The starting design was a helical minibinder of 94 residues, set against a bacterial addiction module toxin of the HicA family. The structures and outcomes described here come from computer prediction, not measurement, and real binding may differ.

Target: MSKLPIIKARQLFKVLKLLGFTQTHGKGSHFFFAHPDGRTTVVPVHPKEDIGKGLLRAILRDIEISVDRLNDLLKSKL

Starting design: PPIDYERLAREIARELVRAYREGRMSRADRERLVREMVERLRPLRDVPLEAVFYVFQLIFENVEEELGFMPSELEEVITNTFHAFMREYRRRHA

The predicted pose of the binder on its target:
Amino acid sequence: MSKLPIIKARQLFKVLKLLGFTQTHGKGSHFFFAHPDGRTTVVPVHPKEDIGKGLLRAILRDIEISVDRLNDLLKSKL
Amino acid sequence: PPIDYERLAREIARELVRAYREGRMSRADRERLVREMVERLRPLRDVPLEAVFYVFQLIFENVEEELGFMPSELEEVITNTFHAFMREYRRRHA
């Protein structure tokens, strides 16, 4: 079973951009992303905090990738 | 008639802040708020996606403005409302 990684918002932004999502709106601590195929998500950014596991799972569901895929993308030296 | 996005966001933020100040933040209360807010946001079902994002950004901003911080309970409610709303929005526009 693949382990959900502990990452910060900045790392997740790189994954989202690699997957074809663009940041379409964001101010302050909440950033919205959209993909041309209609997928969307919102990422809260809190300085020096890792993304909570529950939130990260919700985001992975929004963007329709597995934990394995996320780990692979993180290894590709984004 | 055009939707007044700023008024909609302010009204939703005021209700969330009221619920928070009144201590209505149990798990059941938060789930109820999500359902209520999704219903309140139904007029956005057919607006451009950018307008949906704008309204949600305003909700976050108005809550932070009113309270001086973002309580994790309200962040959860707004985020879950966004996820629930967008599941239907995407289906409708697929």

The binder laid its third and fourth helices across the target's β-sheet. From helix 3, Phe53, Phe56 and Phe60 gathered around target Phe32. From helix 4, Phe82 and Met86 rested on the strand running from target Thr40 to Val42. Among the polar contacts, binder Glu75 hydrogen-bonded to target His30 and His46, His83 met Asp62 on a target helix, and Arg90 formed a salt bridge with target Glu64. Each variant was built on the best design so far, called the parent, and compared with it.

Carrying Phe82Tyr, the binder was predicted to bind far more weakly than the parent. The original ring had sat against target Phe32, Thr41 and Val42, whereas the variant could not be placed reliably. Tyrosine adds only a hydroxyl, which suggests that this patch had no room for it, or no hydrogen-bond partner to repay its burial.

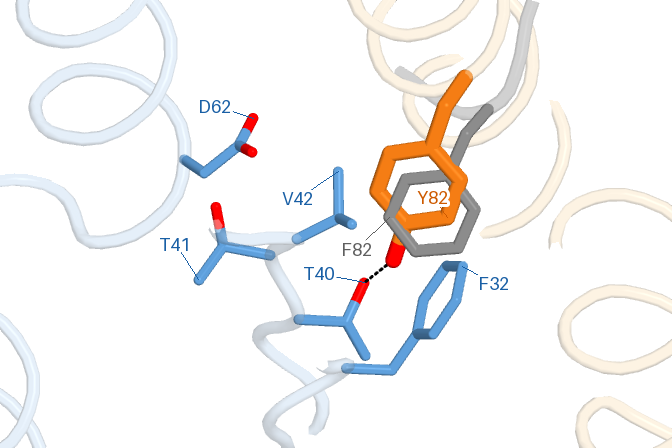
Phe82Tyr near target Phe32, Thr41 and Val42, with the old side chain in gray, the new one in orange and the target's residues in blue. These views use one predicted model apiece and draw its polar contacts as dashes; the text counts only contacts that most of the models share.

Due to His83Ser, the modelled interaction was reinforced. Serine kept the hydrogen bond to target Asp62 while giving up the histidine ring's packing against it. Elsewhere, binder Phe60 and Thr79 reached target Val42 and Thr79 also met Leu55, though binder Leu49 lost target Thr40 and Phe53 lost Ala34. The helices may have settled a little differently around the smaller residue. This variant became the parent.

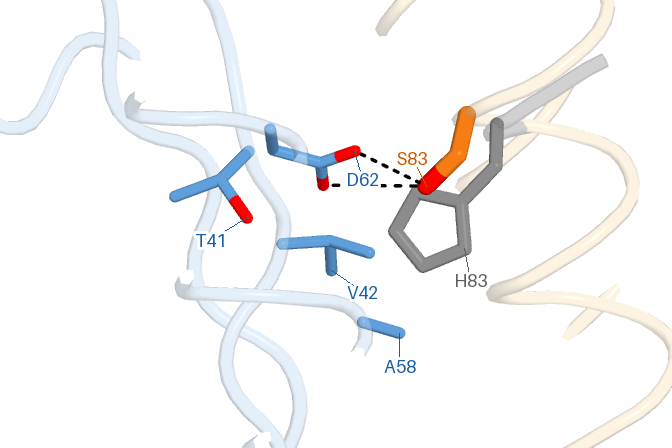
His83Ser with target Val42, Ala58 and Asp62.

Phe60Lys made what was probably a much worse binder, with no dependable predicted position on the target. In the parent, this helix 3 ring touched target His30, Phe32 and Val42. A flexible, charged lysine is presumably a poor substitute for a flat nonpolar face among those residues.

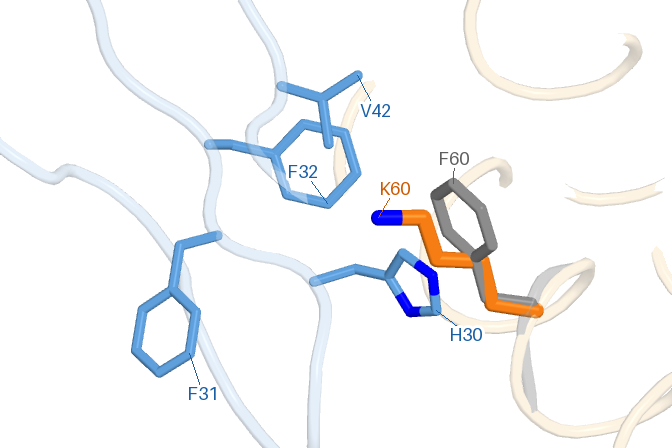
Phe60Lys laid onto the parent's pose, beside target His30, Phe32 and Val42.

With Glu75Tyr, predicted binding fell far below the parent's, and the complex became uncertain. The glutamate on helix 4 had hydrogen-bonded to both target His30 and His46 while lying against Pro44. A carboxylate can accept bonds from two histidines at once, an arrangement that a bulky ring with one hydroxyl would struggle to copy.

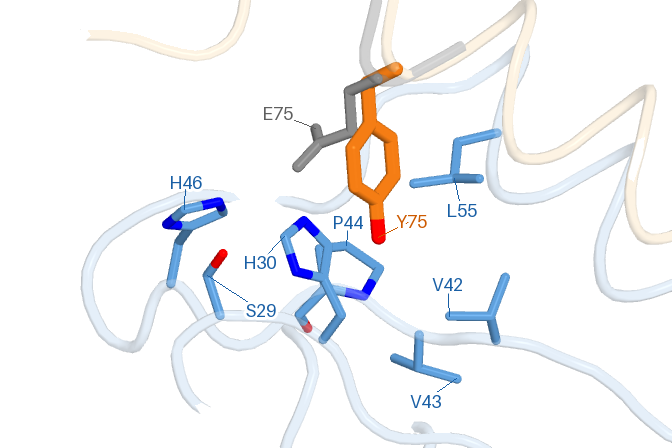
Glu75Tyr with target His30, Pro44 and His46.

Phe53Tyr and Phe82Met together severely undermined the modelled interaction, leaving no trustworthy arrangement of the two proteins. Binder Phe53 had covered target Thr24, His25, Phe32 and Thr40, and Phe82 had spanned Phe32 and Thr40 through Val42. Either the added hydroxyl or the lost ring could have disturbed this shared surface.

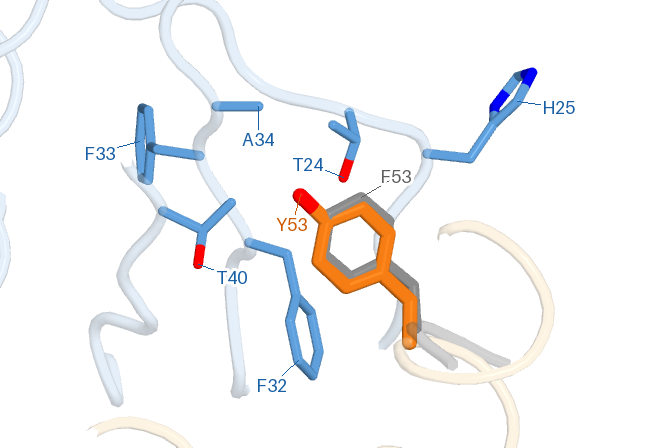
Phe53Tyr with target Thr24, His25, Phe32 and Thr40.

The pairing of Phe60Lys with Glu75Gly was also likely to bind much worse, and the prediction found no convincing fit. Both original side chains had touched target His30, so that residue lost an aromatic neighbour and a hydrogen-bond partner at once. Since Phe60Lys had been very damaging alone, this said little about the glycine.

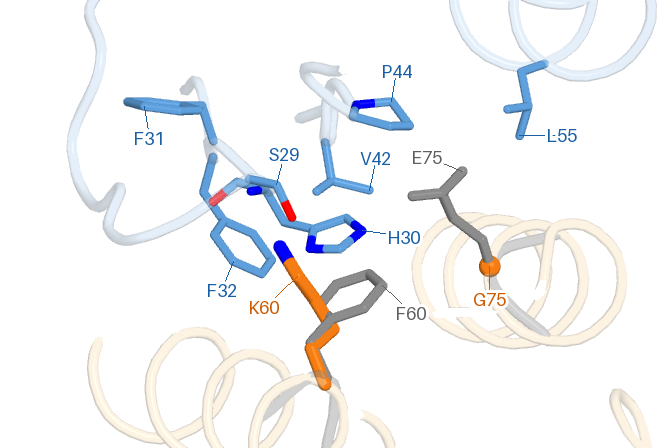
Glu75Gly and Phe60Lys laid onto the parent's pose, near target His30, Phe32 and Pro44.

Carrying Glu50Arg, Glu61Asp, Glu75Asn and Ser83Pro, the binder was greatly impaired in predicted binding and had no clear placement. Binder Glu50 and Glu61 had only grazed target His25 and Lys27, making the other two replacements likelier causes. Asparagine is shorter than glutamate and uncharged, which could compromise the bonds to the target histidines. Proline removes the hydroxyl that bonded to target Asp62 and tends to kink a helix.

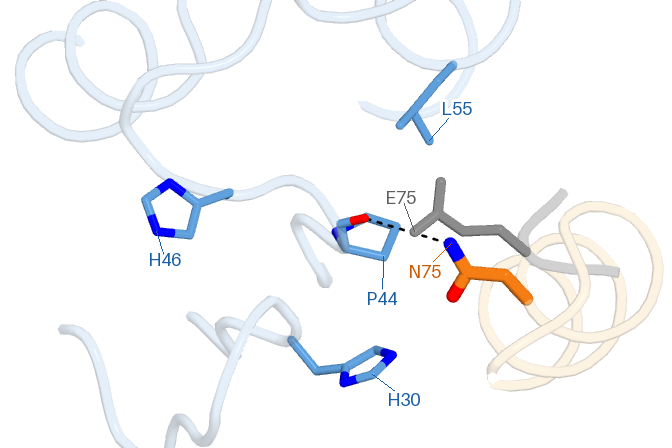
Glu75Asn with target His30, Pro44 and His46.

Due to Phe53Asn, Met70Ser, Thr79Ile and Arg90Trp, the computed interaction was badly weakened, and its geometry was left in doubt. The set removed the ring over target Phe32, shortened a loop residue that touched target His30, enlarged the side chain facing Val42 and Leu55, and gave up the salt bridge to target Glu64. No one of these could be singled out.

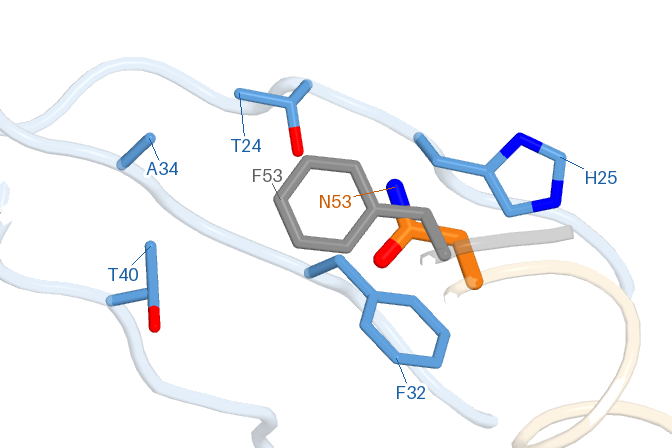
Phe53Asn with target Thr24, His25, Phe32 and Thr40.

Combining Phe53Met, Phe60Gln, Met70Tyr and Arg90Asn gave what was expected to be a far poorer binder. This time the binder shifted on the target. Met53 lay against target Gln23 and Phe31, Gln60 touched Gly28, and neither Tyr70 nor Asn90 held a lasting contact. Unchanged binder residues lost partners too: Glu75 parted from target His46, Thr79 from Leu55 and Phe82 from Thr41. The two missing rings may have helped hold the binder in register over the sheet.

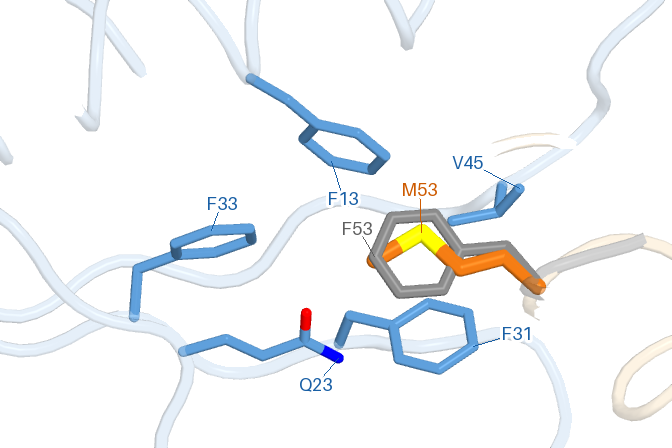
Phe53Met, with the old binder laid onto the new pose, near target Gln23, Phe31 and Phe33.

With Glu75Gly alone, the binder was predicted to be much weaker than the parent and could not be located with confidence. Glycine has no side chain to reach target His30, Pro44 or His46, and it also destabilizes helices. Simply removing the glutamate was thus very costly, even without the bulk that tyrosine had brought.

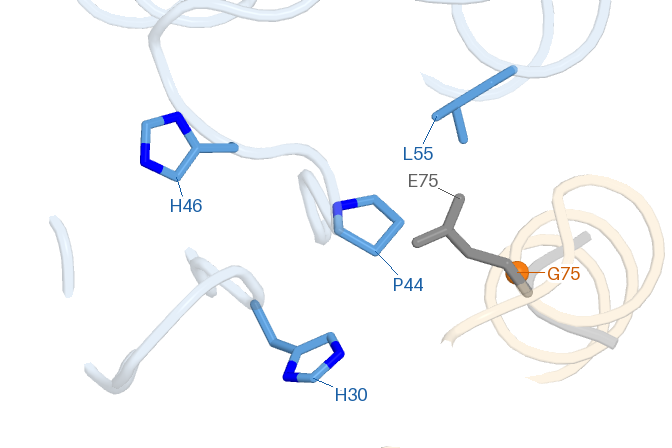
Glu75Gly with target His30, Pro44 and His46.

Glu50Leu, Phe60Tyr, Glu76Asn and Ser83Pro jointly undermined the predicted interaction by a wide margin, and no reliable complex emerged. The two glutamates had merely brushed target His25 and Leu55. More plausible causes were the new hydroxyl on the ring facing target Phe32 and Val42, or the proline within helix 4, but the variant could not separate them.

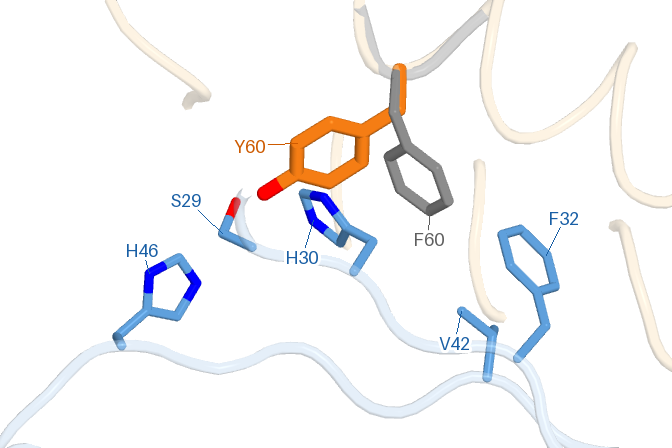
Phe60Tyr laid onto the parent's pose, beside target His30, Phe32 and Val42.

Glu75Lys was probably a worse binder, though the predicted loss was smaller than with tyrosine or glycine. Lysine gave up both bonds to the target histidines, but stayed against target Pro44 and hydrogen-bonded to its backbone. Binder Phe60 also gained contact with Pro44. The long side chain seems to have salvaged a foothold that was worth less than the carboxylate's hold on two histidines.

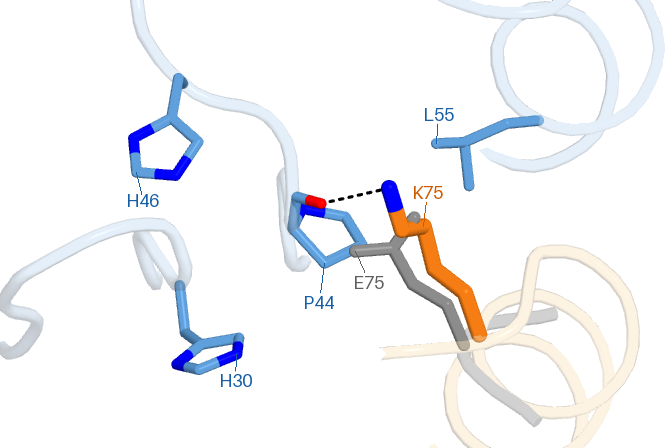
Glu75Lys with target His30, Pro44 and His46.

Carrying Phe60His and Glu61Gln, the binder fell far behind the parent in predicted binding, with no well-defined position. Binder Glu61 had scarcely reached target Lys27, so suspicion fell mainly on position 60. Histidine keeps a ring, but a smaller and more polar one that may not cover target Phe32 and Val42 as well.

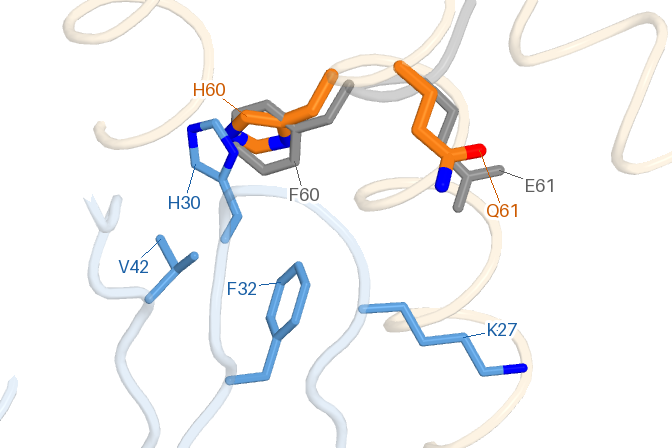
Phe60His and Glu61Gln with target Lys27, His30, Phe32 and Val42.

Due to Phe60Ser, the modelled interaction was sharply weakened and the binding arrangement became unclear. Serine is too short to fill the space beside target His30, Phe32 and Val42. With both a long and a short polar residue faring badly here as single replacements, the position appeared to need nonpolar bulk.

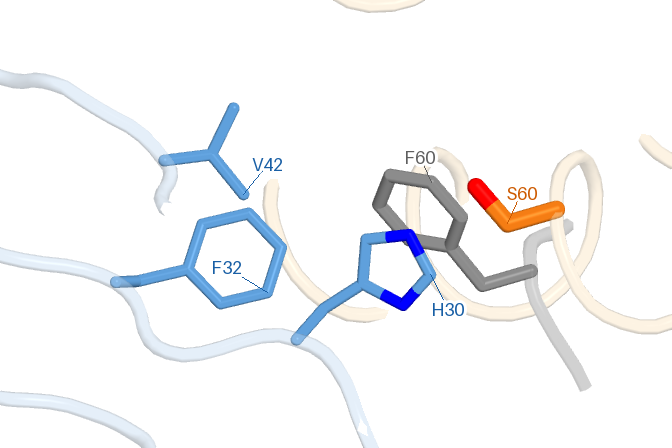
Phe60Ser with target His30, Phe32 and Val42.

Gln57Val with Arg90Phe was likely a much poorer binder, for which the prediction offered no credible placement. In the parent, Gln57 on helix 3 hydrogen-bonded to the backbone of target Lys27 and touched Phe32. Arg90 lay along target Gly38 and Arg39 and paired with target Glu64. Neither new side chain can make those polar links, so either loss could have mattered.

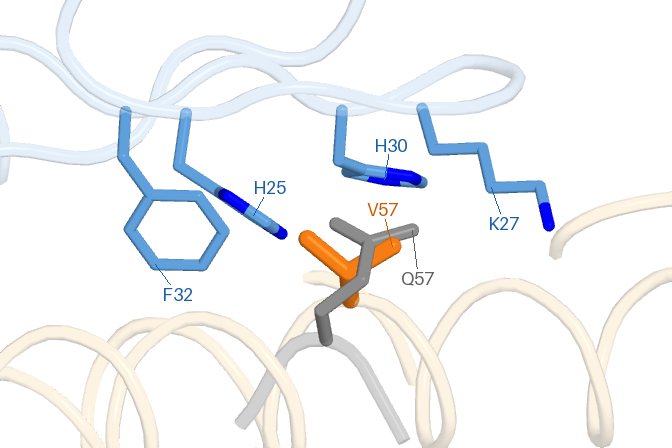
Gln57Val with target His25, Lys27 and Phe32.

With Ser83Asn and Arg90Phe, predicted binding was again greatly impaired and the complex unresolved. Asparagine could in principle have kept serine's bond to target Asp62, but phenylalanine could not pair with target Glu64. That salt bridge may have outweighed the repulsion between binder Arg90 and target Arg39, although position 90 was never changed alone.

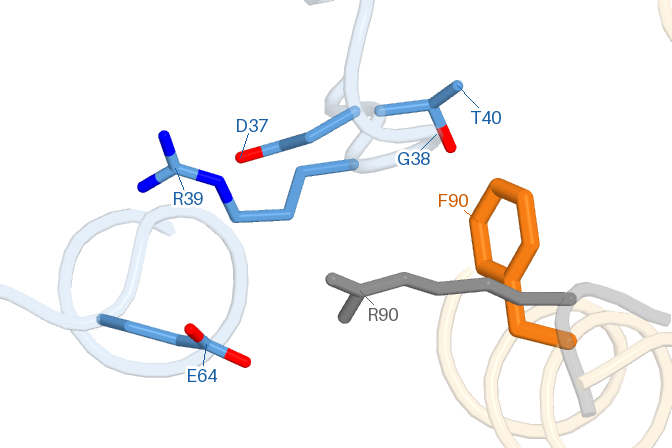
Arg90Phe with target Gly38, Arg39 and Glu64.

Thr79Leu and Ser83Arg together strengthened the computed interaction. Leu79 kept threonine's contact with target Val42 and traded Leu55 for Pro44. Arg83 replaced serine's hydrogen bond with a salt bridge to target Asp62 and also lay against Ala58. Binder Leu49 and Phe53 regained target Thr40 and Ala34, while Phe60 lost Val42 and Phe82 lost Thr40. Both greater nonpolar coverage and the charge pair may have helped, and this variant became the parent.

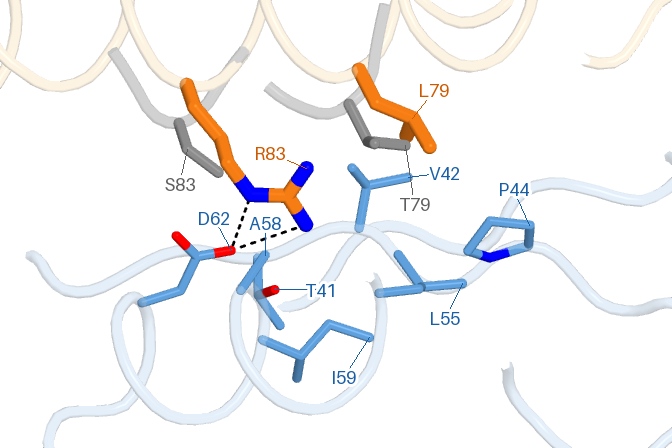
Ser83Arg and Thr79Leu with target Val42, Pro44, Leu55, Ala58 and Asp62.

Met37Lys, Tyr54Arg, Pro71Ala and Arg83Phe made what was predicted to be a better binder. The first three, in helix 2, helix 3 and a loop, had no persistent contact with the target before or after. Phe83 gave up the salt bridge to target Asp62 and nestled against Val42, Leu55 and Ala58. Binder Leu79 also reached target Leu55 and Glu75 pressed against His46, although Arg87 came close to the like-charged target Arg61. Filling the nonpolar patch between the target's sheet and helix is a plausible explanation, but indirect effects of the other replacements could not be excluded. All four were kept.

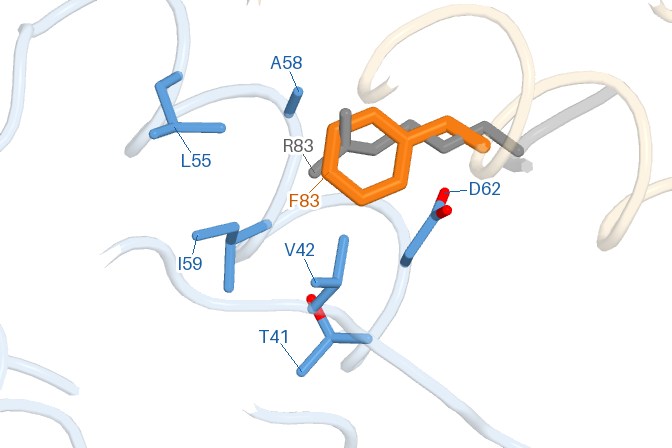
Arg83Phe with target Val42, Leu55, Ala58 and Asp62.

That variant was the best overall, with a confidently modelled interface and far better predicted binding than the start. It differed from the starting design by Met37Lys, Tyr54Arg, Pro71Ala, Thr79Leu and His83Phe.

Final design: PPIDYERLAREIARELVRAYREGRMSRADRERLVREKVERLRPLRDVPLEAVFRVFQLIFENVEEELGFMASELEEVILNTFFAFMREYRRRHA

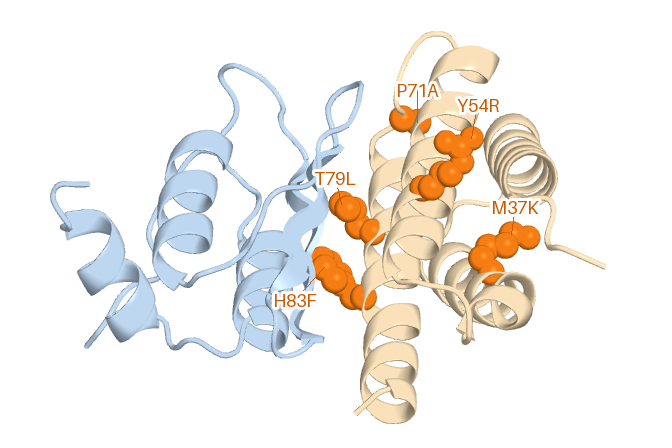
The whole final complex, with the target in pale blue, the binder in pale orange and the side chains that differ from the start as orange spheres.

For this target, the predictions favored a nonpolar, aromatic centre over Phe32 and Val42. The clearest evidence was for phenylalanine at binder positions 60 and 82, with Phe53 and Phe56 completing the cluster and Leu49 and Met86 covering target Thr40. The best design extended that surface with leucine at 79 and phenylalanine at 83, toward target Pro44, Leu55 and Ala58. Position 83 was the most adaptable, as serine, arginine and phenylalanine each appeared in an improved variant.

Around that centre, the predictions favored glutamate at binder position 75, bridging target His30 and His46. On weaker evidence, they supported keeping Gln57 for the backbone of target Lys27 and Arg90 for target Glu64, while binder Arg87 supplied the final design's salt bridge to target Asp62. They argued against polar residues at 60, even an added hydroxyl at 82, the loss of the carboxylate at 75 and, more tentatively, proline within helix 4.